# Nanobody design against a GIY-YIG nuclease family protein

Target, a GIY-YIG nuclease family protein from Pseudomonadota: MFEPDWVKNTQGGWLPLEAADLSNVTTEGVYLIWHGAYSLQDARGQNQTQLGRWVRVGQGIVKSRLEAHRLDPAILAYRRGDLYVTWAAVQAAHRDGVERYLGELLKPLVAERFPQAQPIPVRLPSAA

Starting nanobody, numbered sequentially rather than by an antibody scheme: EVQLVESGGGLVQAGGSLRLSCVASGITISTNTLAWYRQPPGNERDWVATINKQGTAYADSVKGRFTVSRDNAKNTLYLQMNSLEPEDTATYYCWDANYNIWGQGTLVTVSS

All structures and binding outcomes here are computational predictions, and none was measured.

## 1. Thr50Phe and Trp95Glu

Think of Thr50Phe with Trp95Glu as a large predicted downgrade from the starting baseline. In the binder's CDR2, Thr50 had grazed target Arg70, Leu71 and Leu76, while Trp95 in CDR3 had rested against target Glu18 and Arg79. The mutant could not be placed reliably on the target. Phenylalanine may have crowded the surface, and glutamate replaced a broad ring with a negative charge near Glu18.

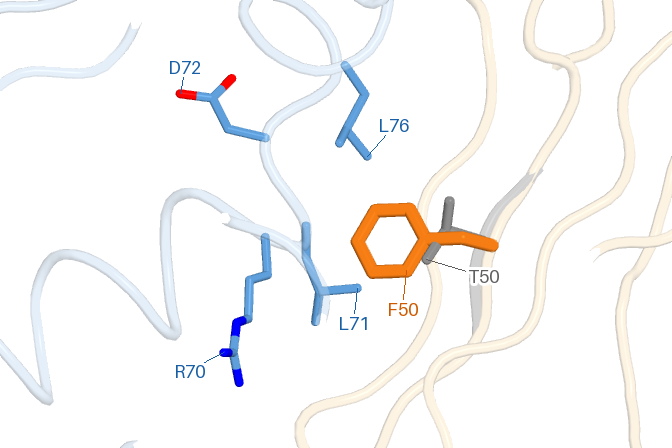
Thr50Phe overlaid on the baseline pose near Arg70, Leu71 and Leu76, with the old side chain gray, the new one orange and target residues blue. In every panel, a dashed line is a polar contact in that particular model; the text goes by what most predictions agree on, which may be fewer bonds.

## 2. Asn52Tyr and Gly55Phe

When Asn52Tyr and Gly55Phe were applied, predicted binding fell sharply. Both CDR2 residues had faced the target's helical Leu71, Asn52 closely and Gly55 only lightly. Aromatic rings often suit an exposed leucine, but this design had no dependable pose, perhaps because the loop had no room for them.

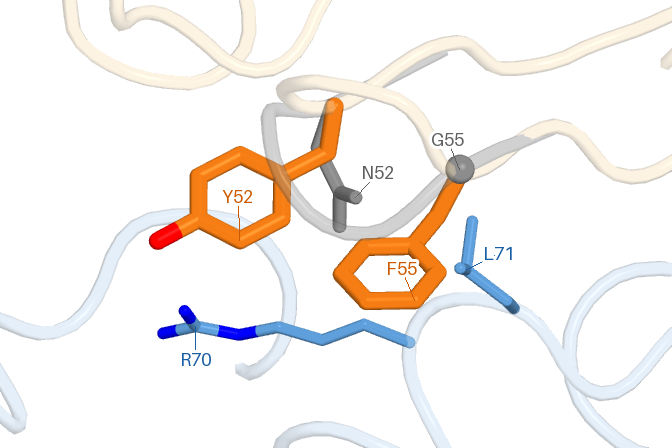
Asn52Tyr and Gly55Phe overlaid on the baseline pose, beside target Arg70 and Leu71.

## 3. Thr33Tyr

Against the baseline, Thr33Tyr was predicted to leave a far poorer binder. Thr33, in CDR1, had leaned on the target's loop residue Glu18 and hydrogen-bonded to its backbone. Tyrosine carries its hydroxyl much farther out, so it probably could not reproduce that bond, and no clear binding arrangement emerged.

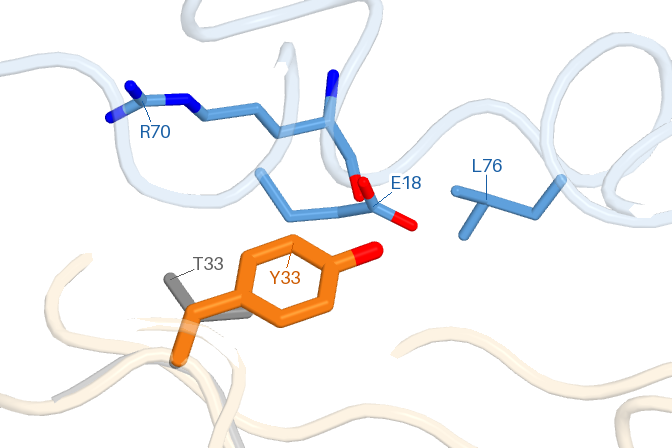
Thr33Tyr overlaid on the baseline pose, near target Glu18, Arg70 and Leu76.

## 4. Asn100Arg

Think of Asn100Arg as an upgrade to predicted binding. Neither side chain at this CDR3 position held a lasting contact with the target. Elsewhere, the binder's framework Tyr37 gained a hydrogen bond to target Arg79, and Trp95 lost its packing against Glu18. The benefit may therefore have come from a small shift in how the binder sat. This design became the baseline.

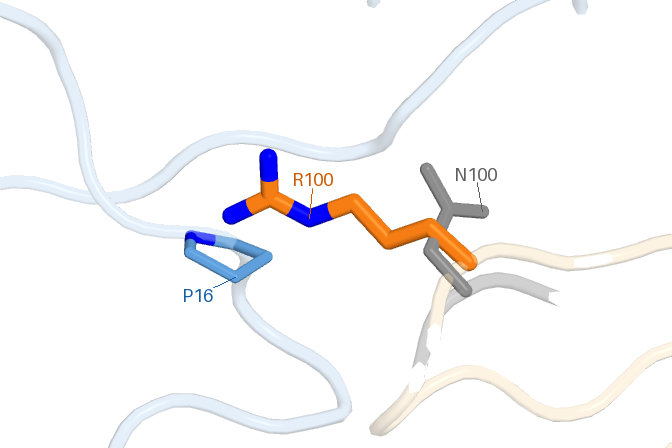
Asn100Arg, shown with target Pro16.

## 5. Thr33Tyr and Gln54Gly

With Thr33Tyr and Gln54Gly applied, predicted binding dropped steeply, and the complex could not be modelled with confidence. The design gave up Thr33's hydrogen bond to the target's Glu18 backbone, along with the faint contact of Gln54 in CDR2 with target Glu67 and Leu71. Neither Arg100 nor the added glycine was enough to accommodate the tyrosine.

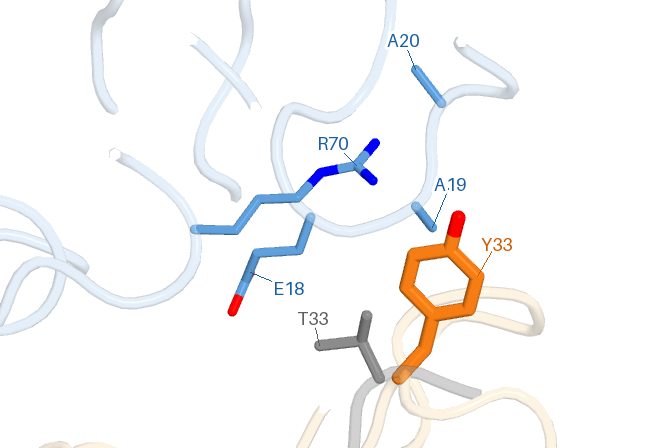
Thr33Tyr overlaid on the baseline pose, near target Glu18, Ala19, Ala20 and Arg70.

## 6. Asn52Met and Gln54Trp

Compared with the baseline, Asn52Met and Gln54Trp were predicted to make a much weaker binder. Asn52 had sat against target Leu71, and Gln54 had brushed Glu67 and Leu71. Both replacements were larger and more hydrophobic, and no reliable pose was found. As in design 2, extra bulk facing this helix may have been the problem.

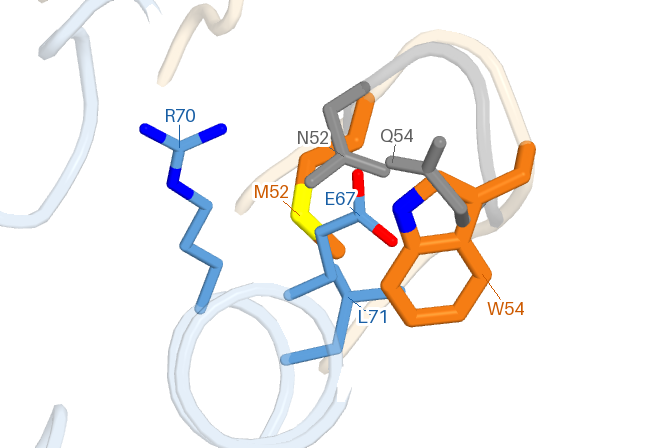
Asn52Met and Gln54Trp overlaid on the baseline pose, beside target Glu67, Arg70 and Leu71.

## 7. Asn32Arg

Think of Asn32Arg as roughly neutral for predicted binding. This CDR1 position made no persistent target contact before or after, so the new charge had no evident partner. Binder Trp95 regained its contact with target Glu18, without a clear overall benefit. The mutation was not carried forward.

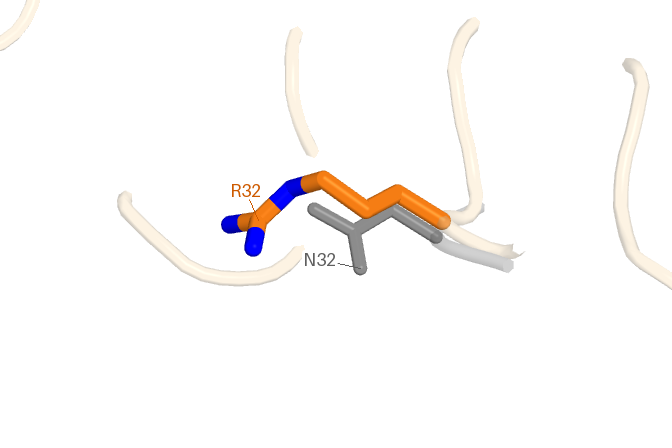
Asn32Arg, with no target residue close enough to be drawn.

## 8. Gln54Lys and Asn98Trp

When Gln54Lys and Asn98Trp were applied, predicted binding went down. Lys54 turned a marginal contact into a salt bridge with target Glu67, and binder Trp95 again met Glu18. In CDR3, however, Asn98 had nestled against target Ala19, which Trp98 only skimmed. Exposed salt bridges often add little because both charges must shed water, and this one did not secure a net gain. The baseline was retained.

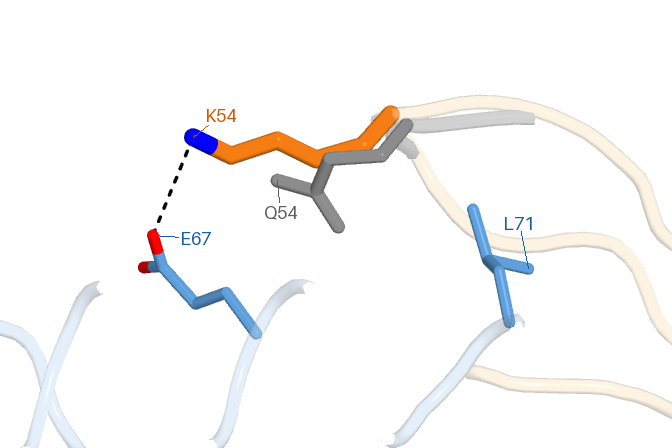
Gln54Lys, shown with target Glu67 and Leu71.

## 9. Asn52Arg and Asn98Tyr

Against the baseline, Asn52Arg and Asn98Tyr were predicted to leave a far poorer binder, whose position on the target was uncertain. The two compact asparagines had fitted against target Leu71 and Ala19, respectively. A long cation and an aromatic ring may have been awkward at these small nonpolar contacts, though their effects could not be separated.

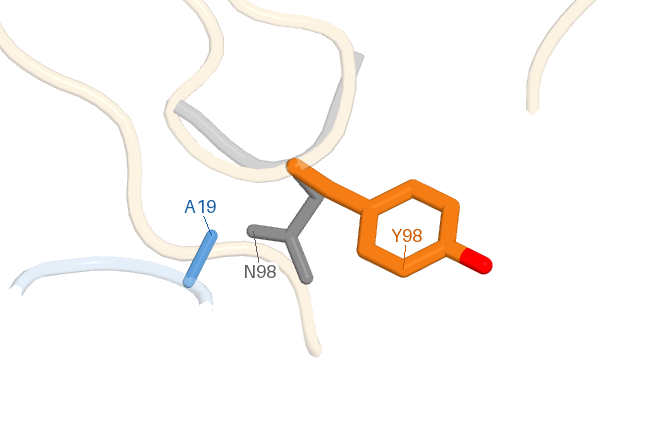
Asn98Tyr overlaid on the baseline pose, beside target Ala19.

## 10. Thr50Val, Asn98Val and Arg100Ile

Think of Thr50Val, Asn98Val and Arg100Ile together as a major predicted downgrade. In the baseline, Thr50 lay against target Leu76 and Asn98 against Ala19, while Arg100 had no regular partner. Swapping all three for branched hydrophobic residues left no trustworthy pose. Valine nearly matches threonine in size, so lost polarity, including the previously helpful arginine, may have mattered more than crowding.

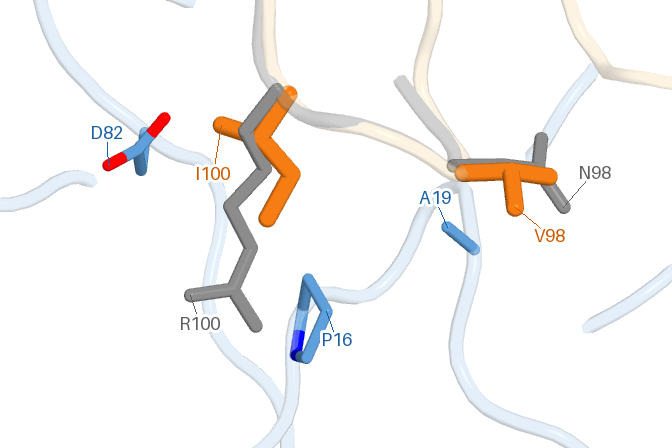
Arg100Ile and Asn98Val overlaid on the baseline pose, near target Pro16, Ala19 and Asp82.

## 11. Thr33Ile and Gln54Gly

With Thr33Ile and Gln54Gly applied, predicted binding fell a long way, and the binder found no settled placement. Isoleucine kept threonine's branched shape but lacked a hydroxyl to offer the backbone of target Glu18. Glycine also removed the side chain that had grazed target Glu67 and Leu71. The result suggested, without isolating it, a need for hydrogen bonding at binder position 33.

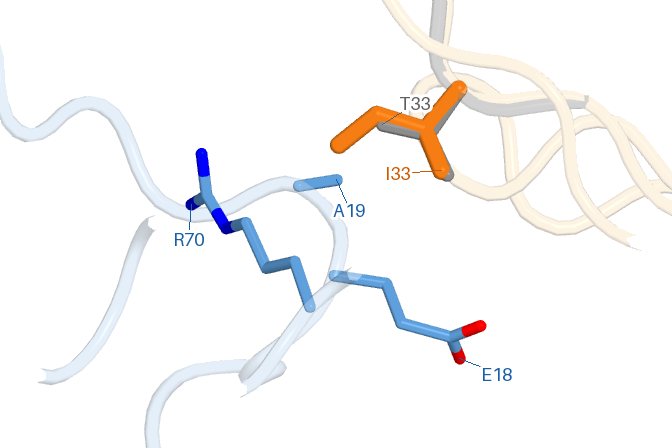
Thr33Ile overlaid on the baseline pose, near target Glu18, Ala19 and Arg70.

## 12. Thr31Gly, Thr33Tyr and Asn98Lys

Relative to the baseline, Thr31Gly, Thr33Tyr and Asn98Lys were predicted to give a better binder. Tyr33 traded the hydrogen bond to target Glu18 for one to the backbone of Arg70, and lay against both residues, spanning loop and helix. Binder Trp95 recovered its Glu18 contact. Lys98 met target Ala19 more loosely than asparagine had, and position 31 had no stable target contact either way.

Because Thr33Tyr had fared badly in designs 3 and 5, its companions probably mattered. Gly31 may have let CDR1 flex to seat the ring, or Lys98 may have favored the acidic surroundings of Glu18. All three mutations entered the baseline.

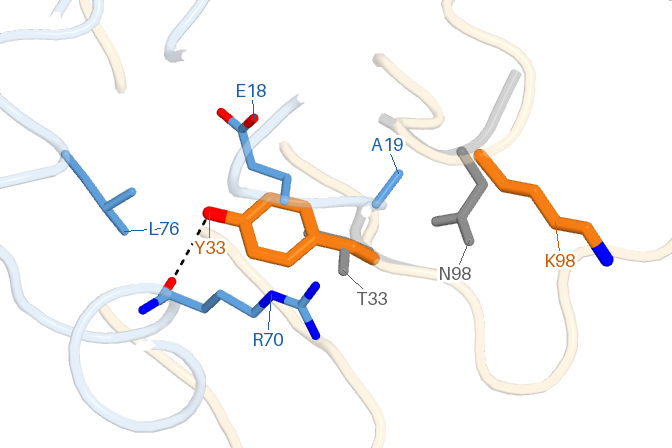
Thr33Tyr and Asn98Lys, shown with target Glu18, Ala19, Arg70 and Leu76.

## 13. Tyr33Glu, Trp95Asn and Ala97Leu

Think of Tyr33Glu, Trp95Asn and Ala97Leu as a severe downgrade to predicted binding. All three original binder residues had pressed against target Glu18, with Tyr33 also engaging Arg70 and Trp95 also engaging Arg79. The mutant had no credible pose. It removed two aromatic surfaces, put a like charge near Glu18 and enlarged a closely fitted CDR3 alanine, any of which could have hurt.

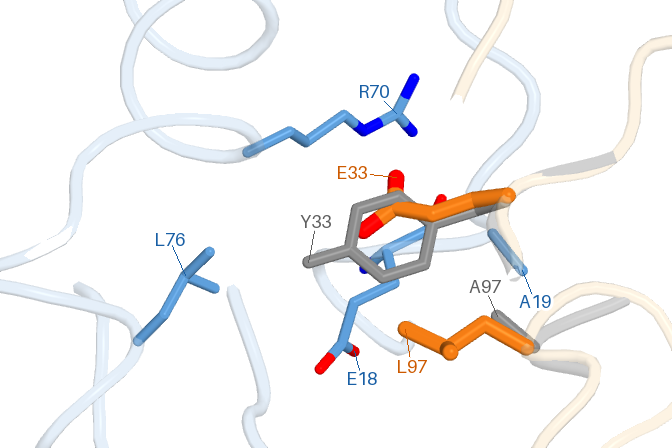
Tyr33Glu and Ala97Leu overlaid on the baseline pose, near target Glu18, Ala19, Arg70 and Leu76.

## 14. Asn32Arg and Tyr99Ser

When Asn32Arg and Tyr99Ser were applied, predicted binding went up. Neither position, in CDR1 and CDR3 respectively, held a consistent target contact before or after, so the contacts did not explain the gain. Asn32Arg alone had been neutral, but on an earlier baseline, so the credit could not be assigned to Ser99. Both mutations were carried forward.

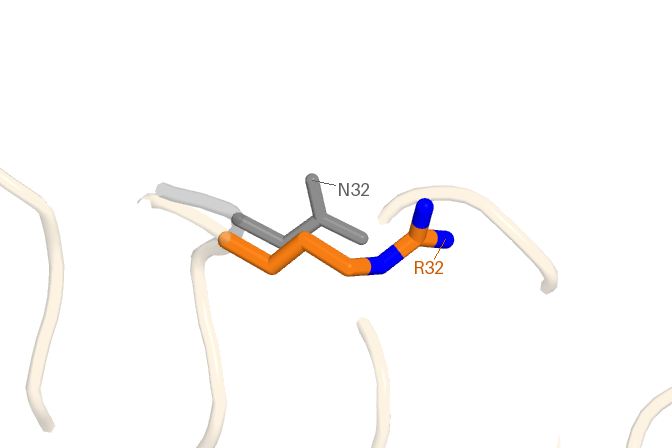
Asn32Arg, with no target residue within drawing range.

## 15. Asn52His, Tyr58Arg and Arg100Ser

Against the baseline, Asn52His, Tyr58Arg and Arg100Ser were predicted to leave a far weaker binder. By this stage Arg100 formed a salt bridge with the target's loop residue Asp82, and serine made no lasting contact in its place. His52 only brushed target Leu71, where asparagine had fitted closely. In CDR2, Arg58 skimmed target Pro73 just as tyrosine had. The lost bridge and looser Leu71 contact were both plausible causes.

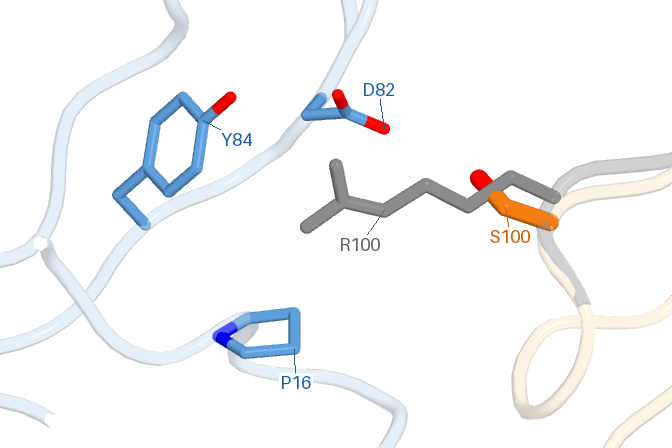
Arg100Ser, shown with target Pro16, Asp82 and Tyr84.

## 16. Asn52Tyr and Tyr58Asp

Think of Asn52Tyr with Tyr58Asp as a large predicted downgrade. Asn52 had rested on target Leu71, and Tyr58 had lightly touched Pro73. The mutant yielded no reliable complex. It again enlarged position 52, and it also replaced a ring beside the nonpolar proline with a charge.

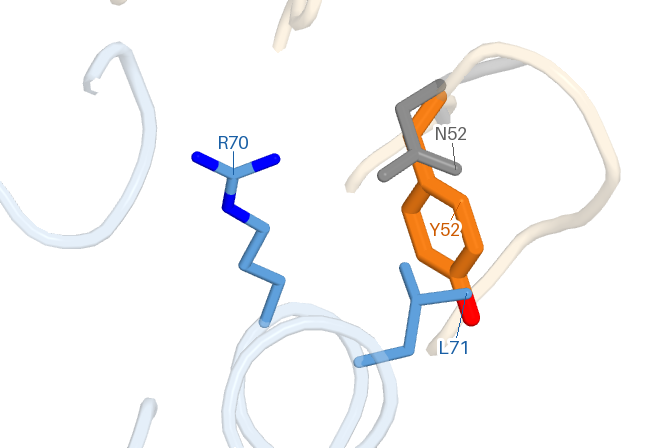
Asn52Tyr overlaid on the baseline pose, beside target Arg70 and Leu71.

## 17. Gly55Ala and Ala57Arg

With Gly55Ala and Ala57Arg applied, predicted binding dropped sharply, and no convincing pose remained. In CDR2, Gly55 had just reached target Leu71, and Ala57 had sat snugly against it. Arginine may have been too long and polar for that spot, while replacing glycine may have strained the loop.

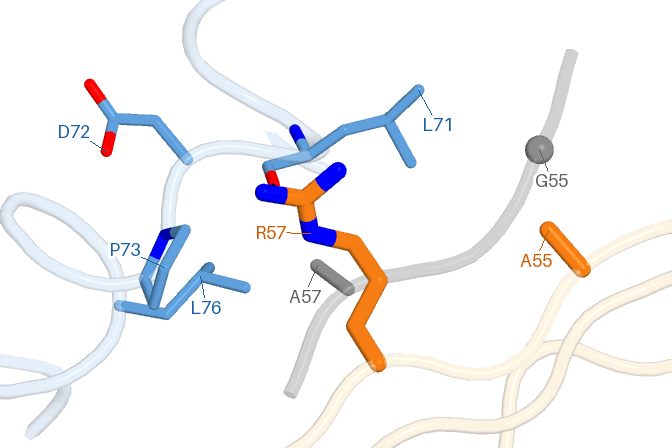
Ala57Arg and Gly55Ala, shown with target Leu71, Asp72, Pro73 and Leu76.

## The best design

Design 14 was the best overall, with a confidently modelled interface and far better predicted binding than the start. It carried Thr31Gly, Asn32Arg, Thr33Tyr, Asn98Lys, Tyr99Ser and Asn100Arg.

Final sequence: EVQLVESGGGLVQAGGSLRLSCVASGITISGRYLAWYRQPPGNERDWVATINKQGTAYADSVKGRFTVSRDNAKNTLYLQMNSLEPEDTATYYCWDAKSRIWGQGTLVTVSS

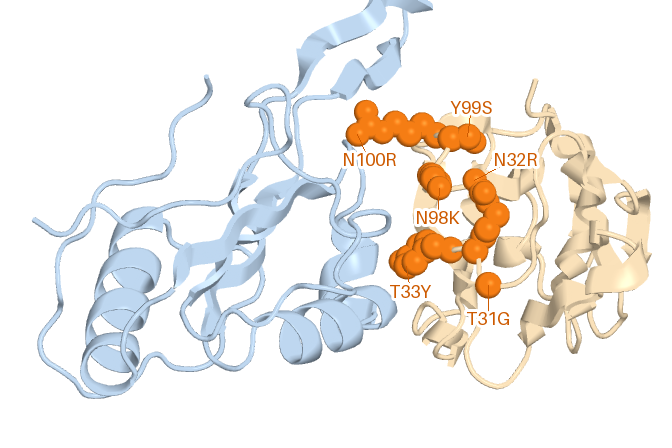
The whole final complex, with the target pale blue, the binder pale orange and side chains that differ from the start as orange spheres.

## What the target wants from a binder

Around target Glu18, the predictions favored aromatic surface. Binder Trp95 lay across Glu18 and Arg79, while Tyr33 spanned Glu18 and Arg70 and supplied a backbone hydrogen bond. That tyrosine was favorable only in the company of Gly31 and Lys98.

At target Leu71, the predictions favored compact CDR2 residues: Asn52 and Ala57, with Gly55 nearby. Every design that enlarged one of them fared far worse, although each also carried another mutation.

The remaining contacts came from charge pairing and from the binder's framework. Arg100 formed a salt bridge with target Asp82, and the acidic Glu44 and Asp46 paired with target Arg80. Glu44 also met target Leu40, Tyr37 leaned on Arg79, and Trp47 covered the nonpolar Pro73 and Leu76. These framework positions were never varied.

The predictions favored keeping that arrangement and avoiding bulk opposite Leu71, acidic replacements for the rings near Glu18, and loss of the positive charge at binder position 100.